Scientist: How does the starting design sit? It is an antibody Fv against the ribonuclease P protein component from Actinomycetota.

Target sequence: MVVLVAPGSGTTAFVAGRRIGGAVHRNRARRILKAAWREVGTRAREGYDIAFVARGAIRGSKTQDLVAEMEELLTRAGVMGA

Starting design: VH: EVQLQQSGPELVKPGASVKMSCKASGYTFTDHETHWVKQKPGQGLEWIGYILARKGKTKYNEKFKGKATLTSDKSSSTAYMELSSLTSEDSAVYYCARYQPFEYWGQGTLVTVSA VL: DIVMTQSPATLSVTPGDRVSLSCRASQSIRKYLHWYRQKSHESPRLLIKYASTLESGIPSRFSGSGSGSDFTLSINSVEPEDVGVYYCQNDYVFPLTFGSGTKLEIK

Structure prediction before any mutation:
């Protein structure tokens, strides 16, 4: 996945484009990104707008694969903490 | 340019209160937590708490509940800390810092409590 | 509360020496550990975030390592401007806590 972070009001977005596939695949991609965020987001600091952009590899991924990737990306972005 | 400008030094008597300020510039004040840190002369750093102005949310180190009160004014991009019932143990430099992590610090406000 | 223990308390070195400063947490804080330097009469300055990420504008002679409960700040060739007190800071759980500091002096 790609993660876009900016200071802001705390909005989140889950994006799946045409490269993911048809509507069923795009809906699944958004759903598993949301599921990963529900787990990782408990340690995310307030005050950031975050967009999660699905990449093609997501079609073969499980939620737990996304949790690990999402946590690492958000930590590099400086979002994670107490 | 990110800046945190703190109010000047305070000389106060035991039992009084003091309110100091931390004015933010160069960024959107309401998007960031403002934290407060105490440093007694020649000693280490002690976290007091924070305020997130957008939501009015505060969090305190339990040690400072009842001692410190954190407020803010969105229109002036200013965070405030009031210390009540002052004793000699409150004599310190007090820093404000923009969090994530503490990349930007104010210059500190010296509080001296003297009989 | 997470207690952060720094050692040594004071370190006296010669310019050009390689030094290592230790920070130990009383329980695992994973990589949620930051390092600061405070020069005399100045505010603290962030050096390293998340155990090993060098802050922008900090010289490459500084590096950080460790995870869990044992962390190290390294300076591979100390310069006279590195004099000050070094603090580690827990960012894993509230309350946020700092170590007692390591004072770095030049002989």
């Amino acid at each position: 996945m790609v993660v876009l972070v900016a200071p802001g009001s705390g909005t989140t977005a889950f994006v799946a484009g045409r490269r993911i596939g048809g509507a069923v695949h795009r809906n699944r991609a958004r759903r598993i990104l949301k599921a990963a965020w529900r787990e990782v987001g408990t340690r995310a600091r307030e005050g950031y707008d975050i967009a999660f952009v699905a990449r093609g590899a997501i079609r073969g991924s499980k939620t737990q694969d996304l949790v690990a990737e999402m946590e690492e990306l958000l930590t590099r972005a400086g979002v994670m903490g107490a | 340019e990110v800046q945190l400008q703190q109010s000047g030094p305070e000389l106060v008597k035991p039992g009084a209160s003091v309110k100091m300020s931390c004015k933010a510039s160069g960024y959107t004040f309401t998007d960031h937590e403002t934290h407060w840190v105490k440093q007694k002369p020649g000693q280490g750093l002690e976290w007091i708490g924070y305020i997130l102005a957008r939501k009015g949310k505060t969090k305190y180190n339990e040690k400072f509940k009842g001692k410190a009160t954190l407020t803010s004014d969105k229109s002036s991009s200013t965070a405030y800390m009031e210390l009540s019932s002052l004793t000699s143990e409150d004599s310190a430099v007090y820093y404000c810092a923009r969090y994530q992590p503490f990349e930007y610090w104010g210059q500190g406000t010296l509080v001296t409590v003297s009989a | 509360d997470i207690v952060m223990t720094q050692s040594p308390a004071t370190l006296s070195v010669t310019p050009g020496d390689r030094v290592s400063l230790s920070c130990r947490a009383s329980q695992s804080i994973r990589k949620y550990l930051h390092w600061y330097r405070q020069k005399s009469h100045e505010s603290p300055r962030l050096l390293i975030k998340y155990a090993s990420t060098l802050e922008s504008g900090i010289p490459s002679r500084f590096s950080g390592s460790g995870s869990g409960s044992d962390f190290t700040l390294s300076i591979n060739s100390v310069e006279p401007e590195d004099v000050g007190v070094y603090y580690c800071q827990n960012d894993y759980v509230f309350p946020l806590t700092f170590g007692s500091g390591t004072k770095l002096e030049i002989k």

Colleague: Every structure and binding effect here comes from computational prediction, with no laboratory measurement. Numbering is sequential along each chain. HC and LC mark the antibody's heavy and light chains, and unmarked residues are the target's.

The HC loops cover Pro7 to Ser9, Arg45, Glu46 and Tyr48, while the LC loops meet Arg43, Glu71, Thr75 and the tail ending at Ala82. HC Glu33 and LC Asp91 form salt bridges with Arg45, and HC Lys55 and HC Lys57 pair with Glu46. This is our first template, meaning the best design so far.

Scientist: Is the design with LC tyrosine 50 to glycine and LC tyrosine 92 to tryptophan a stronger binder than the template?

Colleague: No, it is predicted to be much weaker. In the template, LC Tyr50 rests against Thr75 and Gly78 and hydrogen-bonds to the Met80 backbone, while LC Tyr92 holds Arg43. Glycine removes one ring and tryptophan enlarges the other. No reliable pose emerges, so either could be responsible.

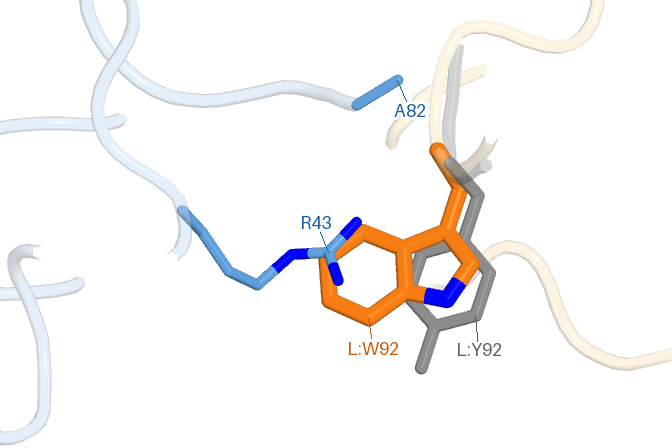
LC tyrosine 92 to tryptophan near Arg43 and Ala82, with old side chains gray, new ones orange and target residues blue. The close-ups each come from a single predicted structure, whose polar contacts are dashed; the text goes by what most predictions agree on, which may be fewer bonds.

Scientist: Sort HC lysine 57 to tyrosine with HC glutamine 100 to leucine: stronger, weaker or no change?

Colleague: Much weaker, by prediction, with no dependable placement. Tyrosine cannot replace the salt bridge from HC Lys57 to Glu46, and leucine lacks the amide that presumably bonds HC Gln100 to the Gly78 backbone.

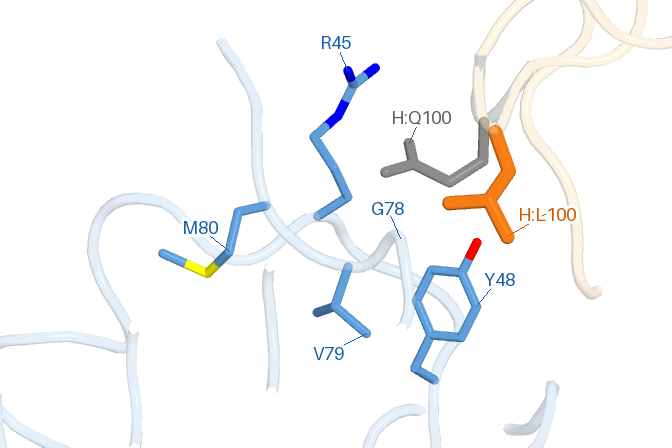
HC glutamine 100 to leucine near Arg45, Tyr48 and Gly78.

Scientist: Weaker or stronger: HC arginine 54 to tyrosine with LC valine 93 to glutamine?

Colleague: Stronger, as modelled. HC Arg54 lies against Ser9, whereas the tyrosine covers Pro7 and Gly8, a surface that plausibly suits a flat ring. HC Glu33 and HC Leu52 gain contact with Tyr48, and LC Arg30 no longer sits close to the like-charged Arg43, though HC Lys55 loses its Glu46 salt bridge. LC position 93 only grazes the target before and after, but its contribution cannot be separated. Both mutations enter the template.

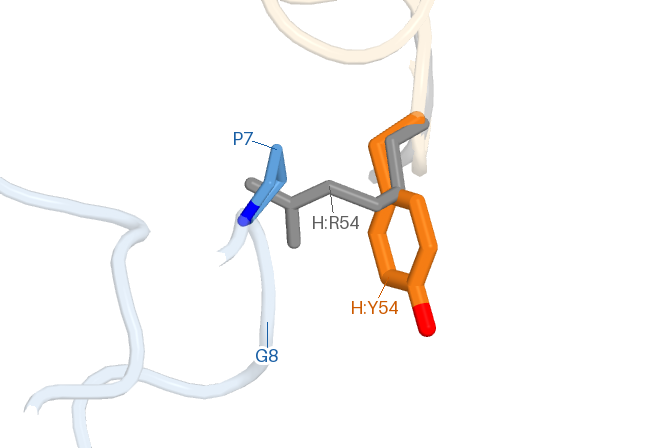
HC arginine 54 to tyrosine beside Pro7 and Gly8.

Scientist: How do HC tyrosine 54 to tryptophan and LC phenylalanine 94 to methionine change affinity?

Colleague: They probably lower it sharply, by prediction. Tryptophan may be too bulky for the spot on Pro7 and Gly8, or flexible methionine may support Ala82 less well than the ring does. Without a credible pose, both remain guesses.

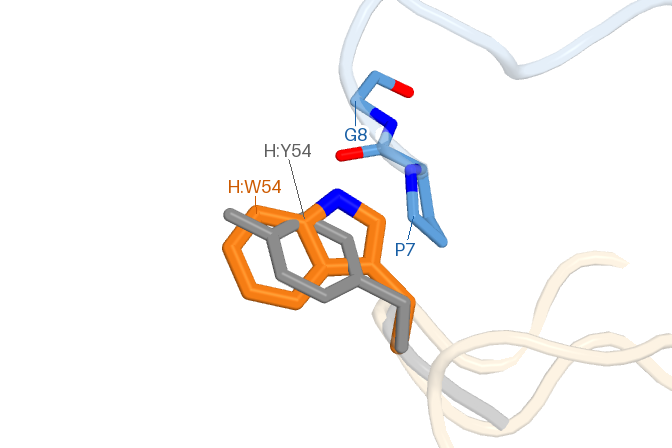
HC tyrosine 54 to tryptophan beside Pro7 and Gly8.

Scientist: Does HC lysine 55 to asparagine with LC aspartate 91 to glycine give a stronger binder than the template?

Colleague: No, the prediction is far weaker, and the pose is unresolved. HC Lys55 now hydrogen-bonds to Ser9, which a shorter asparagine may not reach. LC Asp91, in CDR-L3, pairs with Arg45 and bonds backbone to backbone with Ala82. Glycine removes that charge and may loosen the loop.

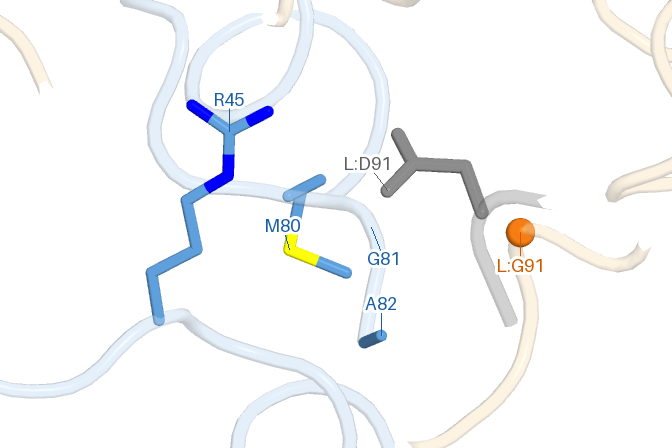
LC aspartate 91 to glycine near Arg45 and Ala82.

Scientist: Where do LC tyrosine 32 to phenylalanine and LC aspartate 91 to tyrosine fall: stronger, weaker or unchanged?

Colleague: Far weaker in the model, which finds no convincing arrangement. LC Tyr32 lies against Arg43, Met80 and Gly81 and hydrogen-bonds to Glu71, presumably through the hydroxyl that phenylalanine lacks. Meanwhile, a bulky neutral ring replaces the acid facing Arg45.

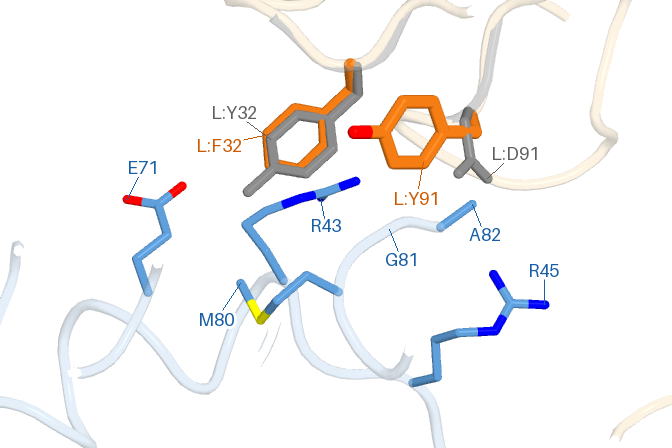
LC tyrosine 32 to phenylalanine and LC aspartate 91 to tyrosine near Arg43, Arg45 and Glu71.

Scientist: Weaker or stronger with HC tyrosine 54 to arginine and LC aspartate 91 to asparagine?

Colleague: Predicted weaker. The restored arginine only brushes Pro7, and HC Glu33 and HC Leu52 lose Tyr48, which suggests the tyrosine helps seat that region. Asparagine keeps the backbone bond to Ala82 but, being neutral, gives up the Arg45 salt bridge. New contacts from HC Gln100 to Arg45 and Met80 apparently do not compensate.

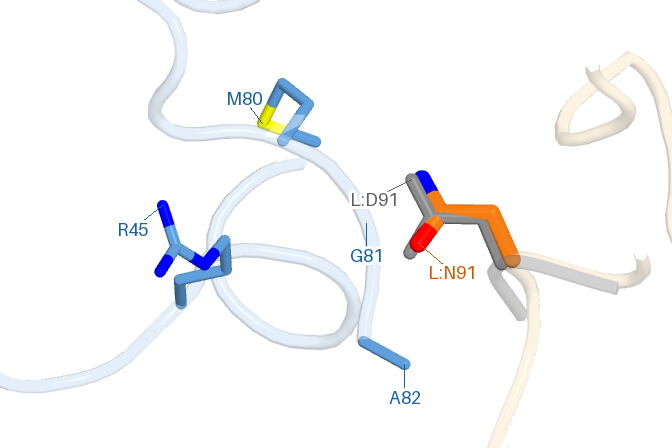
LC aspartate 91 to asparagine near Arg45 and Ala82.

Scientist: What happens to affinity with HC glutamate 33 to tyrosine and LC aspartate 91 to valine?

Colleague: It is expected to drop steeply. These mutations remove both acids paired with Arg45, and HC Glu33 also hydrogen-bonds to Tyr48 in the template. Leaving the arginine without a counter-charge is a plausible cause, though no trustworthy pose confirms it.

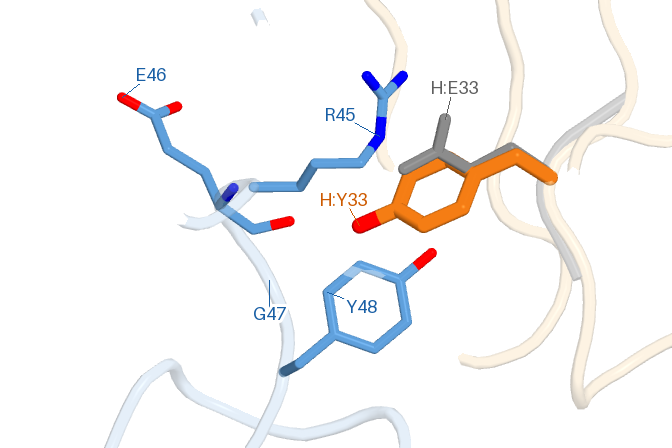
HC glutamate 33 to tyrosine near Arg45 and Tyr48.

Scientist: Is the design with HC aspartate 31 to tryptophan and HC tyrosine 99 to glycine stronger than the template?

Colleague: Yes, it is predicted to be much stronger. HC Asp31 touches Pro7, while the broad tryptophan covers both Ala6 and Pro7, a nonpolar patch. HC Tyr99 lies on Arg45 and bonds to the Met80 backbone, whereas glycine makes no lasting contact.

The vacated space may let the neighbours settle: HC Gln100 now rests on Arg45, LC Tyr50 hydrogen-bonds to it, and LC Asp91 adds a bond to the Ala82 backbone, although HC Glu33 loses its salt bridge. The credit cannot be divided, and both mutations join the template.

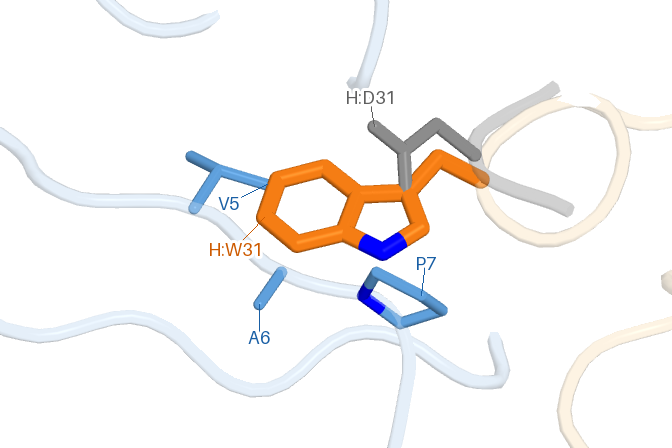
HC aspartate 31 to tryptophan beside Val5, Ala6 and Pro7.

Scientist: Stronger, weaker or no change for LC tyrosine 50 to tryptophan with LC aspartate 91 to glutamate?

Colleague: Much weaker, as computed. Tryptophan reaches Thr75 and Arg76 but lacks the tyrosine's hydrogen bonds to Arg45 and Met80. Glutamate keeps the Arg45 salt bridge yet loses both bonds to Ala82. Salt bridges appear elsewhere, including HC Glu33 with Arg45, so charge pairing alone seems insufficient.

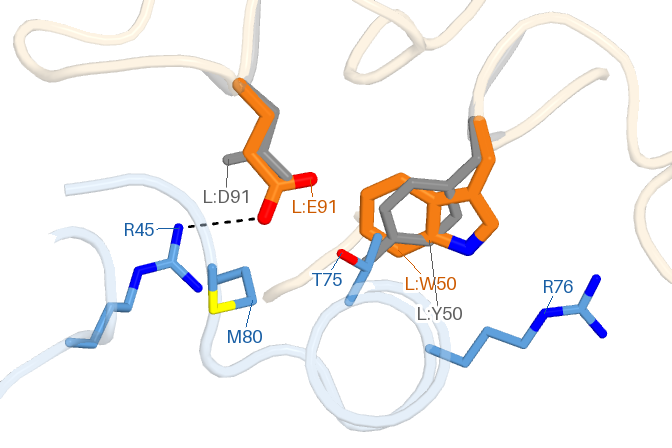
LC aspartate 91 to glutamate and LC tyrosine 50 to tryptophan near Arg45, Thr75, Arg76 and Met80.

Scientist: Weaker or stronger: LC aspartate 91 to serine with LC phenylalanine 94 to leucine?

Colleague: Far weaker, the prediction says. Leucine still touches Ala82, as phenylalanine does. Serine keeps one backbone bond to Ala82 but loses the other and the Arg45 salt bridge. Bonds from LC Tyr50 to Arg45 and LC Tyr92 to Arg43 also vanish, suggesting that these contacts depend on one another.

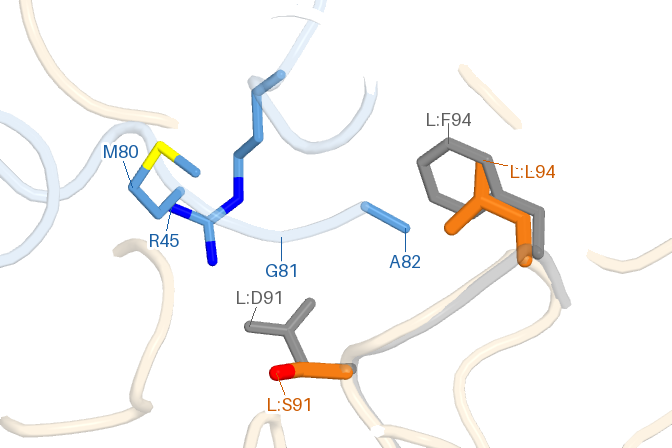
LC aspartate 91 to serine and LC phenylalanine 94 to leucine near Arg45 and Ala82.

Scientist: How do HC leucine 52 to phenylalanine and LC tyrosine 32 to leucine affect affinity?

Colleague: They are predicted to lower it greatly, leaving the pose uncertain. HC Leu52 fits against Pro7, Gly47 and Tyr48, where a ring may be crowded. Leucine at LC position 32 may cover Arg43, Met80 and Gly81 less well than the flat tyrosine.

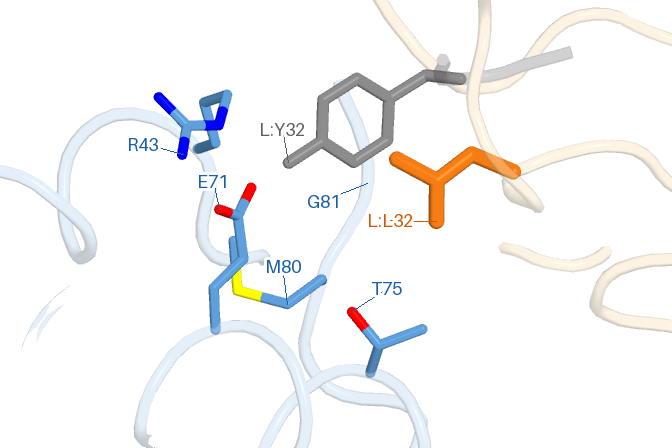
LC tyrosine 32 to leucine near Arg43, Met80 and Gly81.

Scientist: Does HC tyrosine 50 to isoleucine with LC tyrosine 92 to asparagine bind more strongly than the template?

Colleague: No, much more weakly in the model, and in a different pose. HC Tyr50 only skims Glu46, while the isoleucine lands on Pro7. LC position 92 trades its packing and backbone bond with Arg43 for a backbone bond with Glu46. The rings may help orient the antibody, but the shift obscures their separate roles.

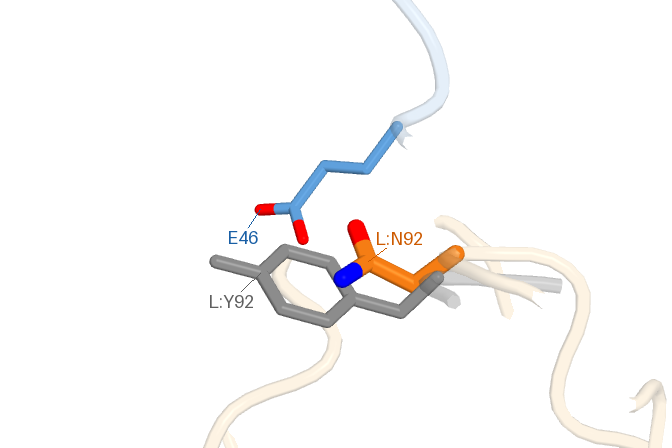
LC tyrosine 92 to asparagine beside Glu46.

Scientist: Sort LC tyrosine 32 to phenylalanine with LC tyrosine 50 to proline: stronger, weaker or no change?

Colleague: Predicted far weaker. Phenylalanine keeps Met80 and Gly81 but loses Arg43. Proline still touches Thr75 but has no polar side chain to bond with Arg45 or Met80. The salt bridge from LC Lys31 to Glu71 goes too, so the LC grip appears to loosen broadly.

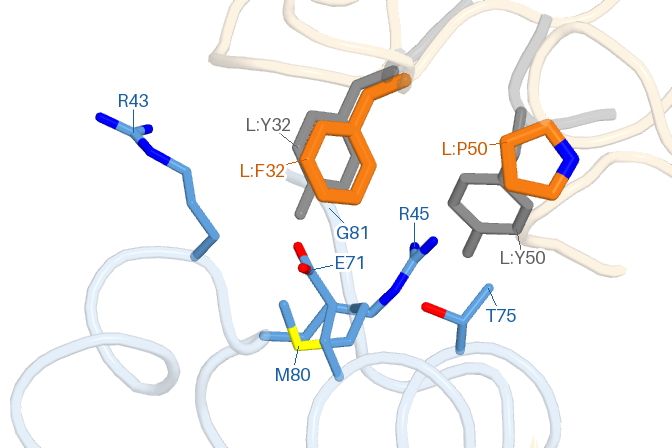
LC tyrosine 32 to phenylalanine and LC tyrosine 50 to proline near Arg43, Arg45, Thr75 and Met80.

Scientist: Weaker or stronger with LC tyrosine 50 to asparagine and LC aspartate 91 to glutamate?

Colleague: Much weaker, by prediction. Asparagine is polar but seems too short, just grazing Thr75 and missing Arg45 and Met80. Glutamate retains the salt bridge and one of the two Ala82 bonds, but its extra length may disturb the fit.

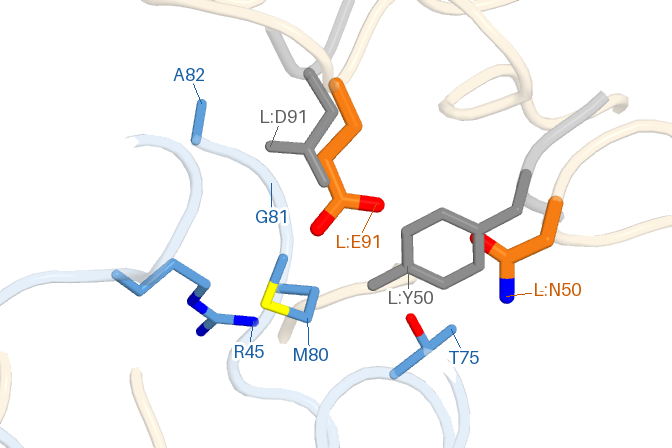
LC aspartate 91 to glutamate and LC tyrosine 50 to asparagine near Arg45, Thr75 and Ala82.

Scientist: Which design is best overall?

Colleague: The template carrying HC Trp31, HC Tyr54, HC Gly99 and LC Gln93. It is predicted to bind far better than the start, with moderate confidence in the interface.

Final design: VH: EVQLQQSGPELVKPGASVKMSCKASGYTFTWHETHWVKQKPGQGLEWIGYILAYKGKTKYNEKFKGKATLTSDKSSSTAYMELSSLTSEDSAVYYCARGQPFEYWGQGTLVTVSA VL: DIVMTQSPATLSVTPGDRVSLSCRASQSIRKYLHWYRQKSHESPRLLIKYASTLESGIPSRFSGSGSGSDFTLSINSVEPEDVGVYYCQNDYQFPLTFGSGTKLEIK

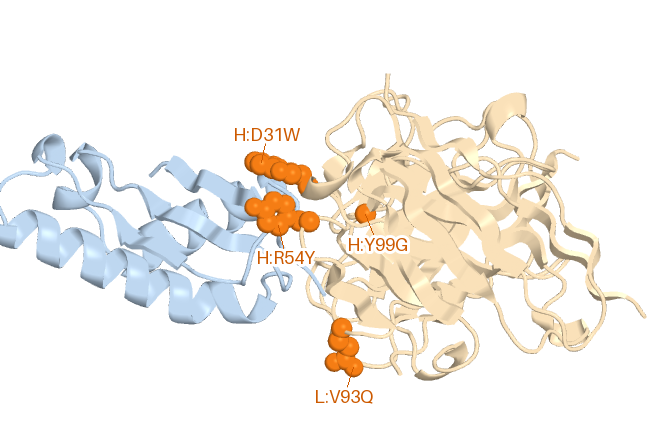
The final complex, with the target pale blue, the binder pale orange and changed side chains as orange spheres.

Scientist: What does this target want from a binder?

Colleague: The predictions favor aromatic cover over Ala6 to Gly8, from HC Trp31 and HC Tyr54, with HC Leu52 and HC Glu33 against Tyr48. Around Arg45 they favor a short acid at LC 91, tyrosine at LC 50 and room at HC 99, beside HC Gln100. Rings at LC 32, 92 and 94 hold Arg43 and the tail, while HC Lys57 meets Glu46, and LC Arg30 and LC Lys31 meet Glu71.

They argue against neutralizing or lengthening LC Asp91, replacing LC Tyr50 or LC Tyr32, and assuming a larger ring fits better. Since every mutation comes paired with another, these preferences for single positions remain inferences.